Scientist: What is the target, and what are the starting sequences?

Colleague: The target is thioredoxin from Entomospira, possibly a single domain of the protein, and the binder is a helical miniprotein of 71 residues. Every structure and outcome here is computed, with no binding measurements behind it.

Target: MVKHLTKETFQAAIDEDKLTMVDFWAEWCGPCRMLGPVLDDIAKTMSDKVSVCKVNTDLEQELAMRYNISSIPCVIYFRKGEALRASLGFKPKENFVKEIDELLGK

Starting binder: QYSESYYENLKSFFDYYKEKYSEKEIEDDPELKRLFDEFEEILEKGDEGDEEAIEELFELKRELIEYMKSL

Here is the predicted structure of the unmutated complex.
């Protein structure tokens, strides 16, 4: 299940040992809405490899500013509190699968 | 460059939500009309990326989101 993060829950989610991908999005962003089903599928089929989270940039403006989120959708990968990679724009599932596998060393 | 990117996002937010309502719906709701009118006015004045305008728009965005949720 895709987890929706707030300022209060964000740090705990990215501090996990497990790879976490965080989608920064907004309602007004058409490509962001197209990315939703892709991330739902990843969360369902790759739950052993990655945790999938979302941050609504309109509701969490401080988080968006902290990570310099000005182009959305933007997916940032985290592990143990460290930002490992950013993936900008809409992409199909296979692009994220490749990124996830690369970050996991496969 | 920072200020310009946030302005583009704020303009996209405004366009998206204003288009969800008809002109009559906005005219018939004085608070919705006030919020949209004020947002638009500050957007026009802050096209150059004025940092004070951006902060004002962030606060108006929060207020507008809260109000729309109450509808």
């Amino acid at each position: 299940m895709v987890k929706h993060l707030t300022k209060e829950t964000f740090q705990a989610a990215i501090d996990e040992d497990k790879l976490t991908m965080v989608d920064f999005w907004a309602e007004w962003c058409g490509p962001c809405r197209m990315l939703g089903p892709v991330l739902d599928d990843i969360a369902k089929t790759m739950s052993d490899k990655v945790s999938v989270c979302k941050v609504n940039t309109d509701l969490e403006q401080e988080l968006a500013m902290r990570y310099n989120i000005s182009s959305i959708p933007c997916v940032i990968y985290f592990r143990k509190g460290e930002a490992l990679r950013a993936s900008l724009g809409f992409k199909p599932k296979e692009n994220f699968v490749k990124e996830i596998d690369e970050l996991l060393g496969k | 460059q920072y200020s310009e990117s946030y302005y583009e996002n704020l303009k996209s937010f405004f366009d998206y939500y204003k288009e969800k309502y008809s002109e009559k719906e906005i005219e018939d709701d004085p608070e919705l009309k006030r919020l949209f009118d004020e947002f638009e006015e500050i957007l026009e004045k802050g096209d150059e990326g004025d940092e004070e305008a951006i902060e004002e728009l962030f606060e108006l965005k929060r207020e507008l989101i809260e109000y729309m949720k109450s509808l």

Scientist: Which site are we looking at?

Colleague: It is mostly loops: target Glu27 and Trp28, Thr57 to Leu59, and Asn68 to Ser71, along with Gln61 in a helix. The starting binder has no reliable predicted position on the target.

Scientist: How does replacing binder Phe13 with Tyr and Tyr16 with Phe change affinity for the target?

Colleague: It probably lowers it. Together these replacements move a hydroxyl from one aromatic ring to another on helix 1. Neither design docks convincingly, so contacts cannot explain the drop, and we keep the starting sequence.

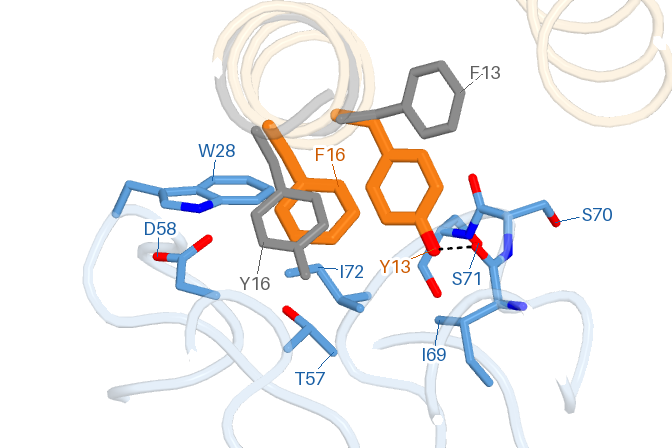
Phe13 to Tyr and Tyr16 to Phe near target Trp28, Asp58 and Ser70, with the old binder overlaid on the new pose, old side chains gray, new ones orange and target residues blue. Throughout, dashed lines are the polar contacts of just the one model drawn; the text goes by what most predictions agree on, which may be fewer bonds.

Scientist: Does binder Tyr6 to Leu make the association less stable?

Colleague: Yes, it is predicted to become less stable. This exchanges an aromatic ring on helix 1 for a smaller, branched side chain. The binder's placement stays uncertain, so I cannot point to a lost contact.

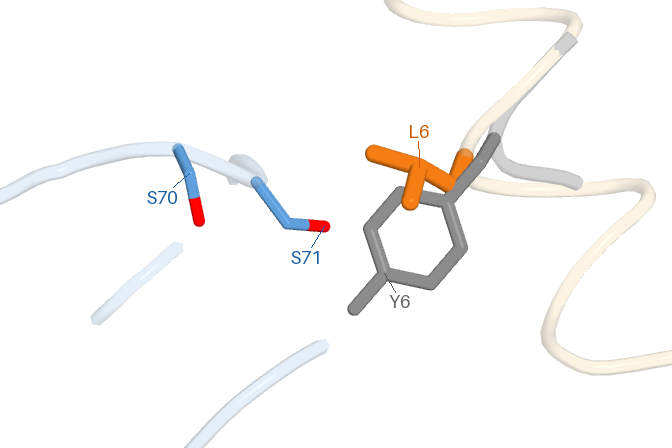
Tyr6 to Leu near target Ser70 and Ser71, with the old binder overlaid on the new pose.

Scientist: Would binder Asn9 to Ala with Tyr17 to Leu be expected to raise or lower binding?

Colleague: Lower it, most likely. Both replacements remove hydrogen-bonding groups from helix 1, but without a dependable pose neither can be tied to the loss.

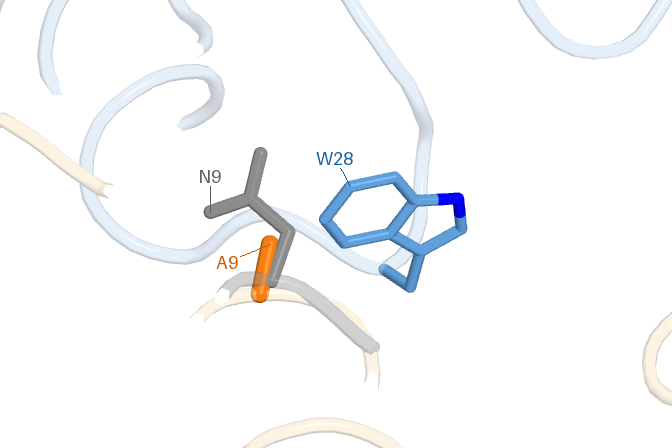
Asn9 to Ala near target Trp28, with the old binder overlaid on the new pose.

Scientist: What happens to affinity when binder Tyr6 to Leu comes with Lys61 to Arg?

Colleague: It probably falls. Arginine keeps the positive charge on helix 4, and there is still no credible interface to inspect. Leu6 is unfavorable by itself, so this says little about Arg61. The starting sequence remains the best design so far.

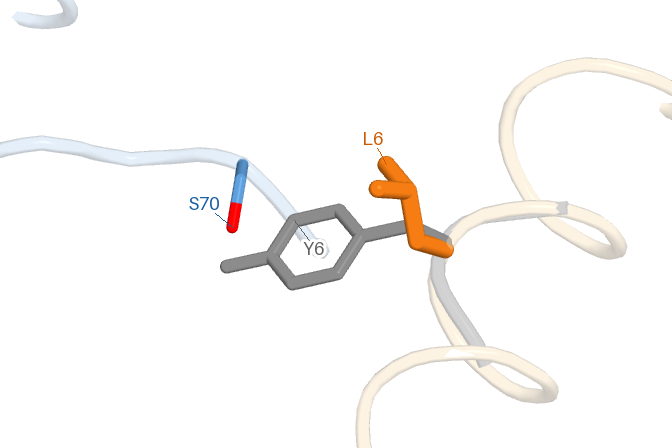
Tyr6 to Leu near target Ser70, with the old binder overlaid on the new pose.

Scientist: Do binder Tyr2 to Arg and Ile65 to Val destabilize the association?

Colleague: No, the modelled association becomes more stable, and a well-defined pose appears. Arg2 on helix 1 brushes target Asn68 and Ser70, while Val65 on helix 4 grazes target Asp58 and Leu59. Those contacts are light, so the gain may come from letting neighboring residues settle against the target. I cannot divide the credit, and both replacements carry forward.

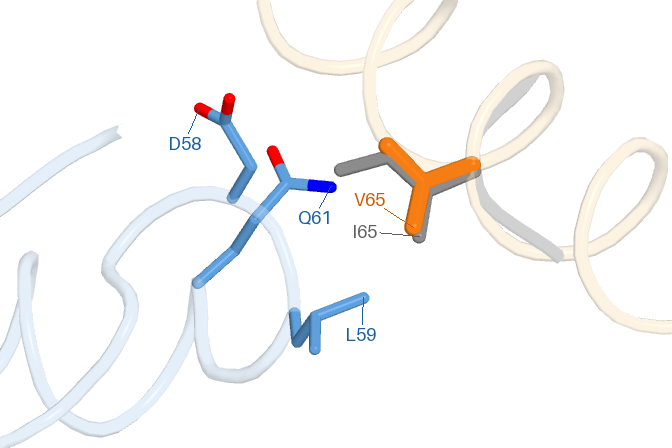
Ile65 to Val near target Asp58, Leu59 and Gln61, with the old binder overlaid on the new pose.

Scientist: Relative to that design, would binder Tyr6 to Trp, Phe13 to Trp and Lys61 to Asp be expected to raise or lower binding?

Colleague: Lower it, most likely, and by a lot. In the best design so far, Tyr6 rests on target Ser70, and Phe13 lies against target Trp28 and Asp58. Binder Lys61 contacts target Gln61 and forms a salt bridge with Asp58. This candidate has no reliable pose. Larger rings may crowd the interface, and Asp61 could repel Asp58, but their effects cannot be separated here.

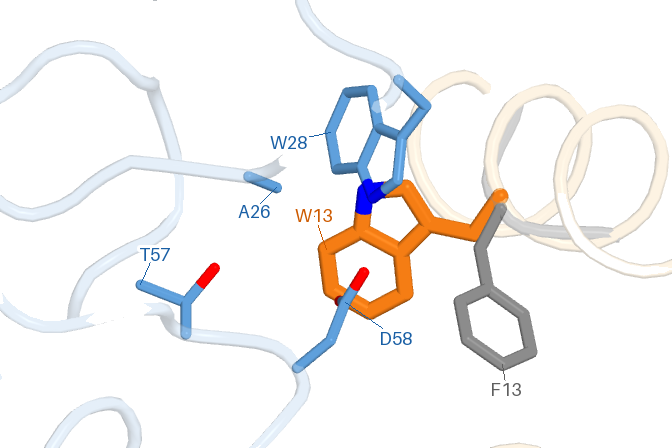
Phe13 to Trp near target Trp28 and Asp58, with the candidate overlaid on the earlier pose.

Scientist: How does binder Phe13 to Tyr alone change affinity?

Colleague: It probably lowers it sharply. The packing against target Trp28 and Asp58 gives way to an uncertain placement. Only a hydroxyl is added, which suggests that this spot lacks either room or a suitable partner for it.

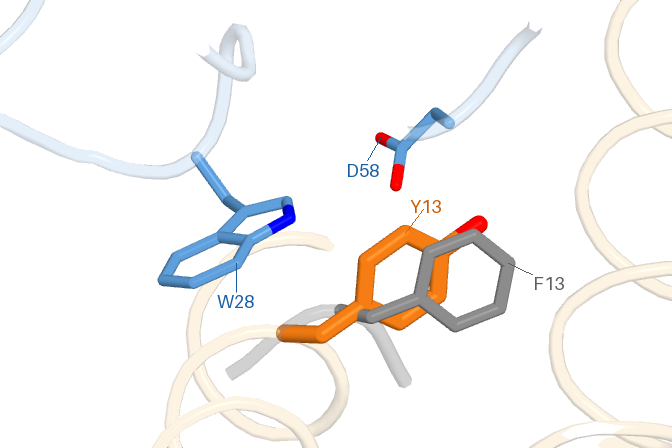
Phe13 to Tyr beside target Trp28 and Asp58.

Scientist: Is the association less stable with binder Tyr6 to Leu, Asn9 to Phe and Lys61 to His?

Colleague: Yes, far less stable in the prediction, with no clear docking position. Asn9 normally leans on target Trp28 and hydrogen-bonds to the backbone of target Ser70, which a phenylalanine side chain cannot do. Histidine is shorter than lysine and mostly neutral, a poor substitute in the salt bridge to Asp58. Leu6 also gives up the ring against Ser70. Any of these could contribute.

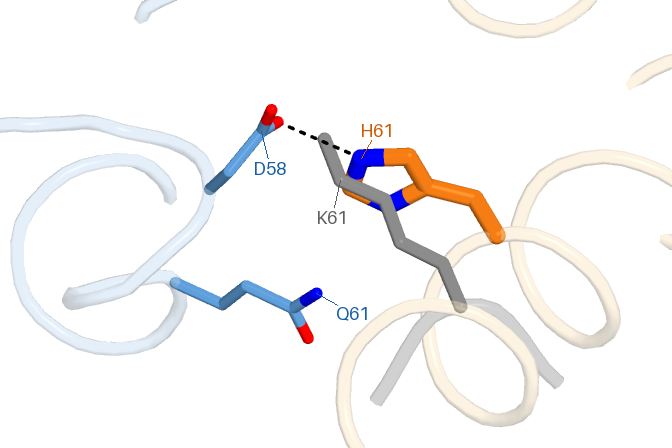
Lys61 to His beside target Asp58 and Gln61.

Scientist: Would you expect binder Ser5 to Asn, Tyr17 to Trp and Val65 to Thr to raise or lower binding?

Colleague: Lower it, most likely. Beforehand, Ser5 sits against target Ser70, Tyr17 skims target Glu27 and Asp58, and Val65 lightly meets Asp58 and Leu59. Afterward, the pose is unreliable. Extra bulk at 17 or a polar group near Leu59 might be unwelcome, but no single replacement can be blamed.

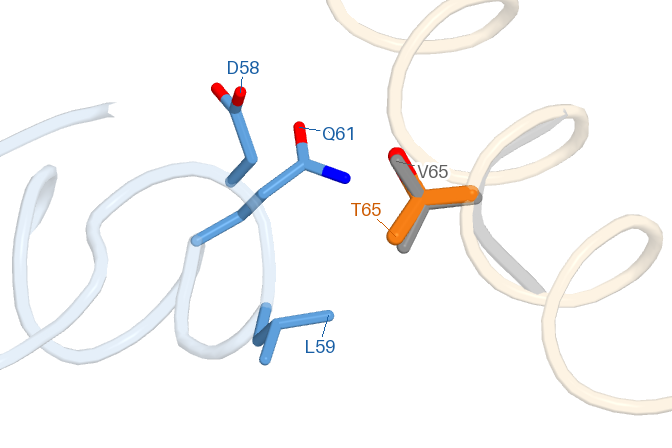
Val65 to Thr near target Asp58, Leu59 and Gln61, with the candidate overlaid on the earlier pose.

Scientist: What does binder Tyr6 to Lys do to affinity?

Colleague: It probably reduces it. Tyrosine offers target Ser70 a flat face, whereas with the flexible, charged lysine the binder has no settled position. Since leucine also fares poorly and the tryptophan candidate brings no gain, tyrosine's particular shape may matter.

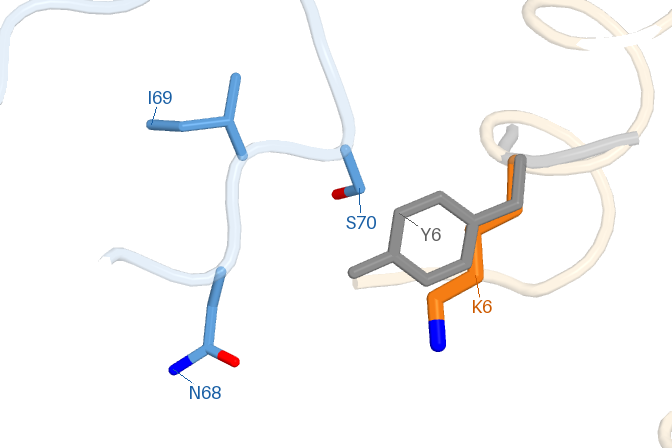
Tyr6 to Lys near target Asn68, Ile69 and Ser70, with the candidate overlaid on the earlier pose.

Scientist: Does binder Asn9 to Tyr make the association less stable?

Colleague: Yes, the predicted loss is large, and the pose becomes doubtful. Asparagine's compact amide reaches the target's Ser70 backbone while fitting beside Trp28, and a ring probably cannot do both. The candidates with alanine or phenylalanine here fit that reading, though they carry other replacements too.

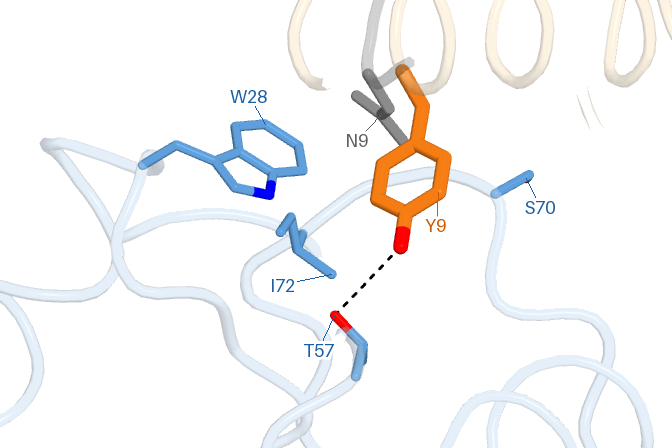
Asn9 to Tyr among target Trp28, Thr57, Ser70 and Ile72.

Scientist: Against the best design so far, would binder Ser5 to Arg be expected to raise or lower binding?

Colleague: Raise it, most likely. Arginine keeps serine's contact with target Ser70 and adds a hydrogen bond to target Ser71. A polar side chain with more reach seems to suit this loop. Arg5 now joins Arg2 and Val65.

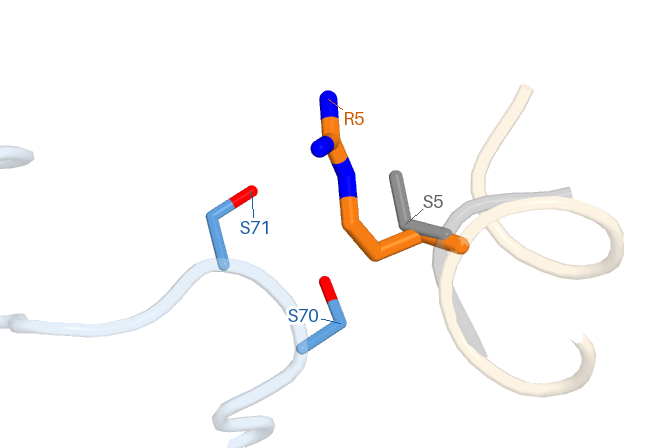
Ser5 to Arg beside target Ser70 and Ser71.

Scientist: How do binder Gln1 to Ser, Arg5 to Asn and Glu27 to Ser change affinity?

Colleague: They probably raise it, and all three are kept. Asn5 preserves both the packing on target Ser70 and the hydrogen bond to Ser71, so those contacts need no positive charge. Binder position 1, in a loop, and position 27, on helix 2, have no lasting target contact before or after. The contacts therefore leave the gain unexplained. It does hint that Asn5 is not the trouble in the earlier candidate with Trp17 and Thr65.

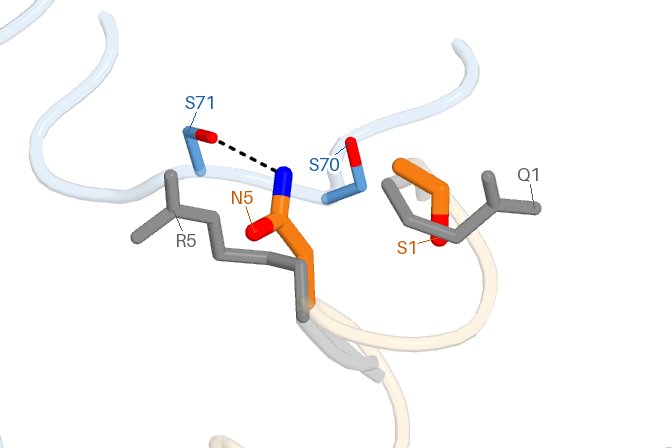
Arg5 to Asn and Gln1 to Ser, shown with target Ser70 and Ser71.

Scientist: Does binder Phe13 to Trp, on its own, destabilize the association?

Colleague: Yes, it is computed to be much less stable. Phenylalanine's fit against target Trp28 and Asp58 is lost, along with any trustworthy pose. The larger indole ring may simply be too bulky.

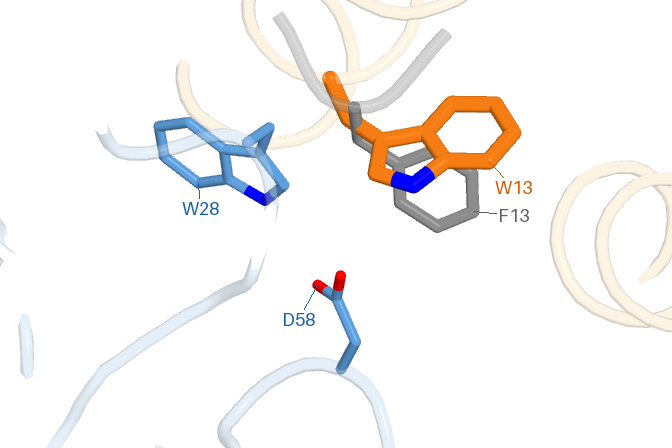
Phe13 to Trp beside target Trp28 and Asp58.

Scientist: And would binder Phe13 to Val be expected to raise or lower binding?

Colleague: Lower it, most likely, and again steeply, with no dependable placement. Valine is nonpolar but probably too short to cover Trp28 and Asp58, and it is less comfortable in a helix. With tyrosine and tryptophan also disfavored, the position seems to need something very close to phenylalanine's size and shape.

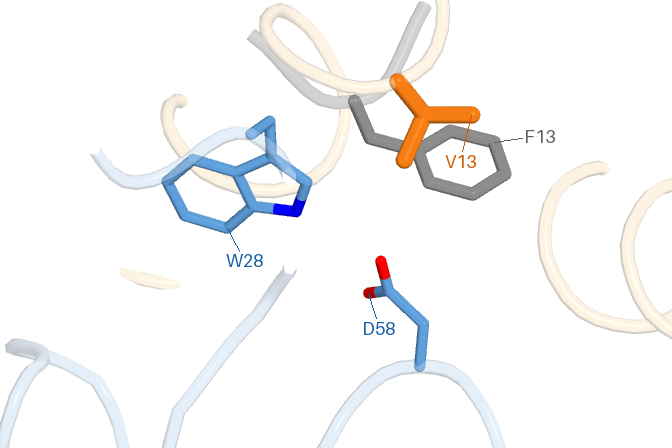
Phe13 to Val near target Trp28 and Asp58, with the candidate overlaid on the earlier pose.

Scientist: How does binder Lys69 to Glu change affinity?

Colleague: It probably raises it, so Glu69 carries forward. Either residue on helix 4 makes only glancing contact with target Leu59, so no new contact accounts for the gain. Reversing the charge might improve longer-range electrostatics or the binder's own stability, but that is conjecture.

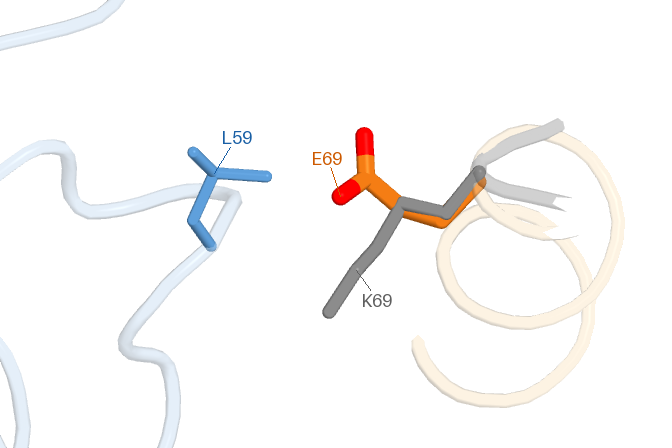
Lys69 to Glu beside target Leu59.

Scientist: Does binder Glu40 to Lys make the association less stable?

Colleague: No, predicted stability is about the same. This helix 3 position has no persistent target contact with either charge, which plausibly explains the indifference. Glu40 stays.

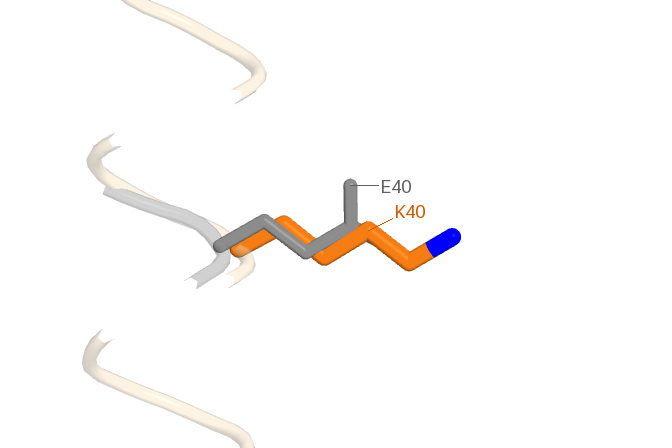
Glu40 to Lys, with no target residue close enough to draw.

Scientist: Which design comes out best overall?

Colleague: The one with Gln1 to Ser, Tyr2 to Arg, Ser5 to Asn, Glu27 to Ser, Ile65 to Val and Lys69 to Glu. It is predicted to bind far better than the start, with a confidently modelled interface.

Final binder: SRSENYYENLKSFFDYYKEKYSEKEISDDPELKRLFDEFEEILEKGDEGDEEAIEELFELKRELVEYMESL

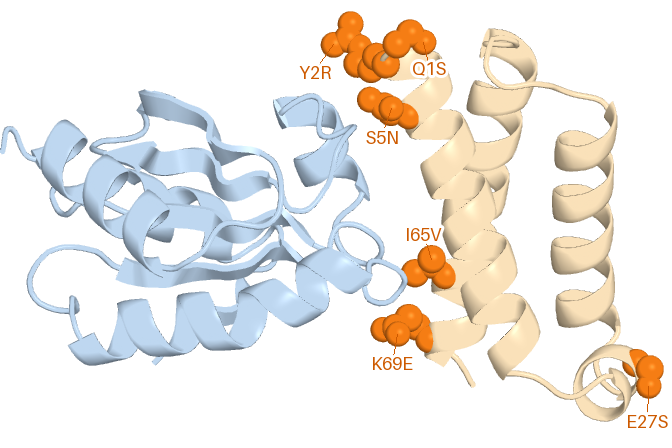
The whole final complex, with the target pale blue, the binder pale orange and side chains that differ from the start as orange spheres.

Scientist: So what does this target want from a binder?

Colleague: The predictions favor a helix that covers target Trp28 and hydrogen-bonds to the Ser70 and Ser71 loop. On binder helix 1, that means Phe13 against Trp28 and Asp58, the small amide of Asn9 at the Ser70 backbone, and Tyr6 against Ser70. Position 5 suits a polar side chain that reaches Ser71, such as asparagine or arginine.

Binder Ser12 and Tyr16 also lie against Trp28, and Tyr16 packs and hydrogen-bonds with target Glu27. From helix 4, Lys61 supplies a positive charge for target Asp58. None of these three is replaced alone, so their importance is inferred from contacts. At the edges, the predictions favor Arg2 together with Val65, and Glu69.

They disfavor larger, smaller or hydroxyl-bearing substitutes for Phe13, aromatic rings at position 9, and leucine or lysine at position 6. Giving up the positive charge at binder position 61 also looks risky, though that evidence comes only from combined replacements.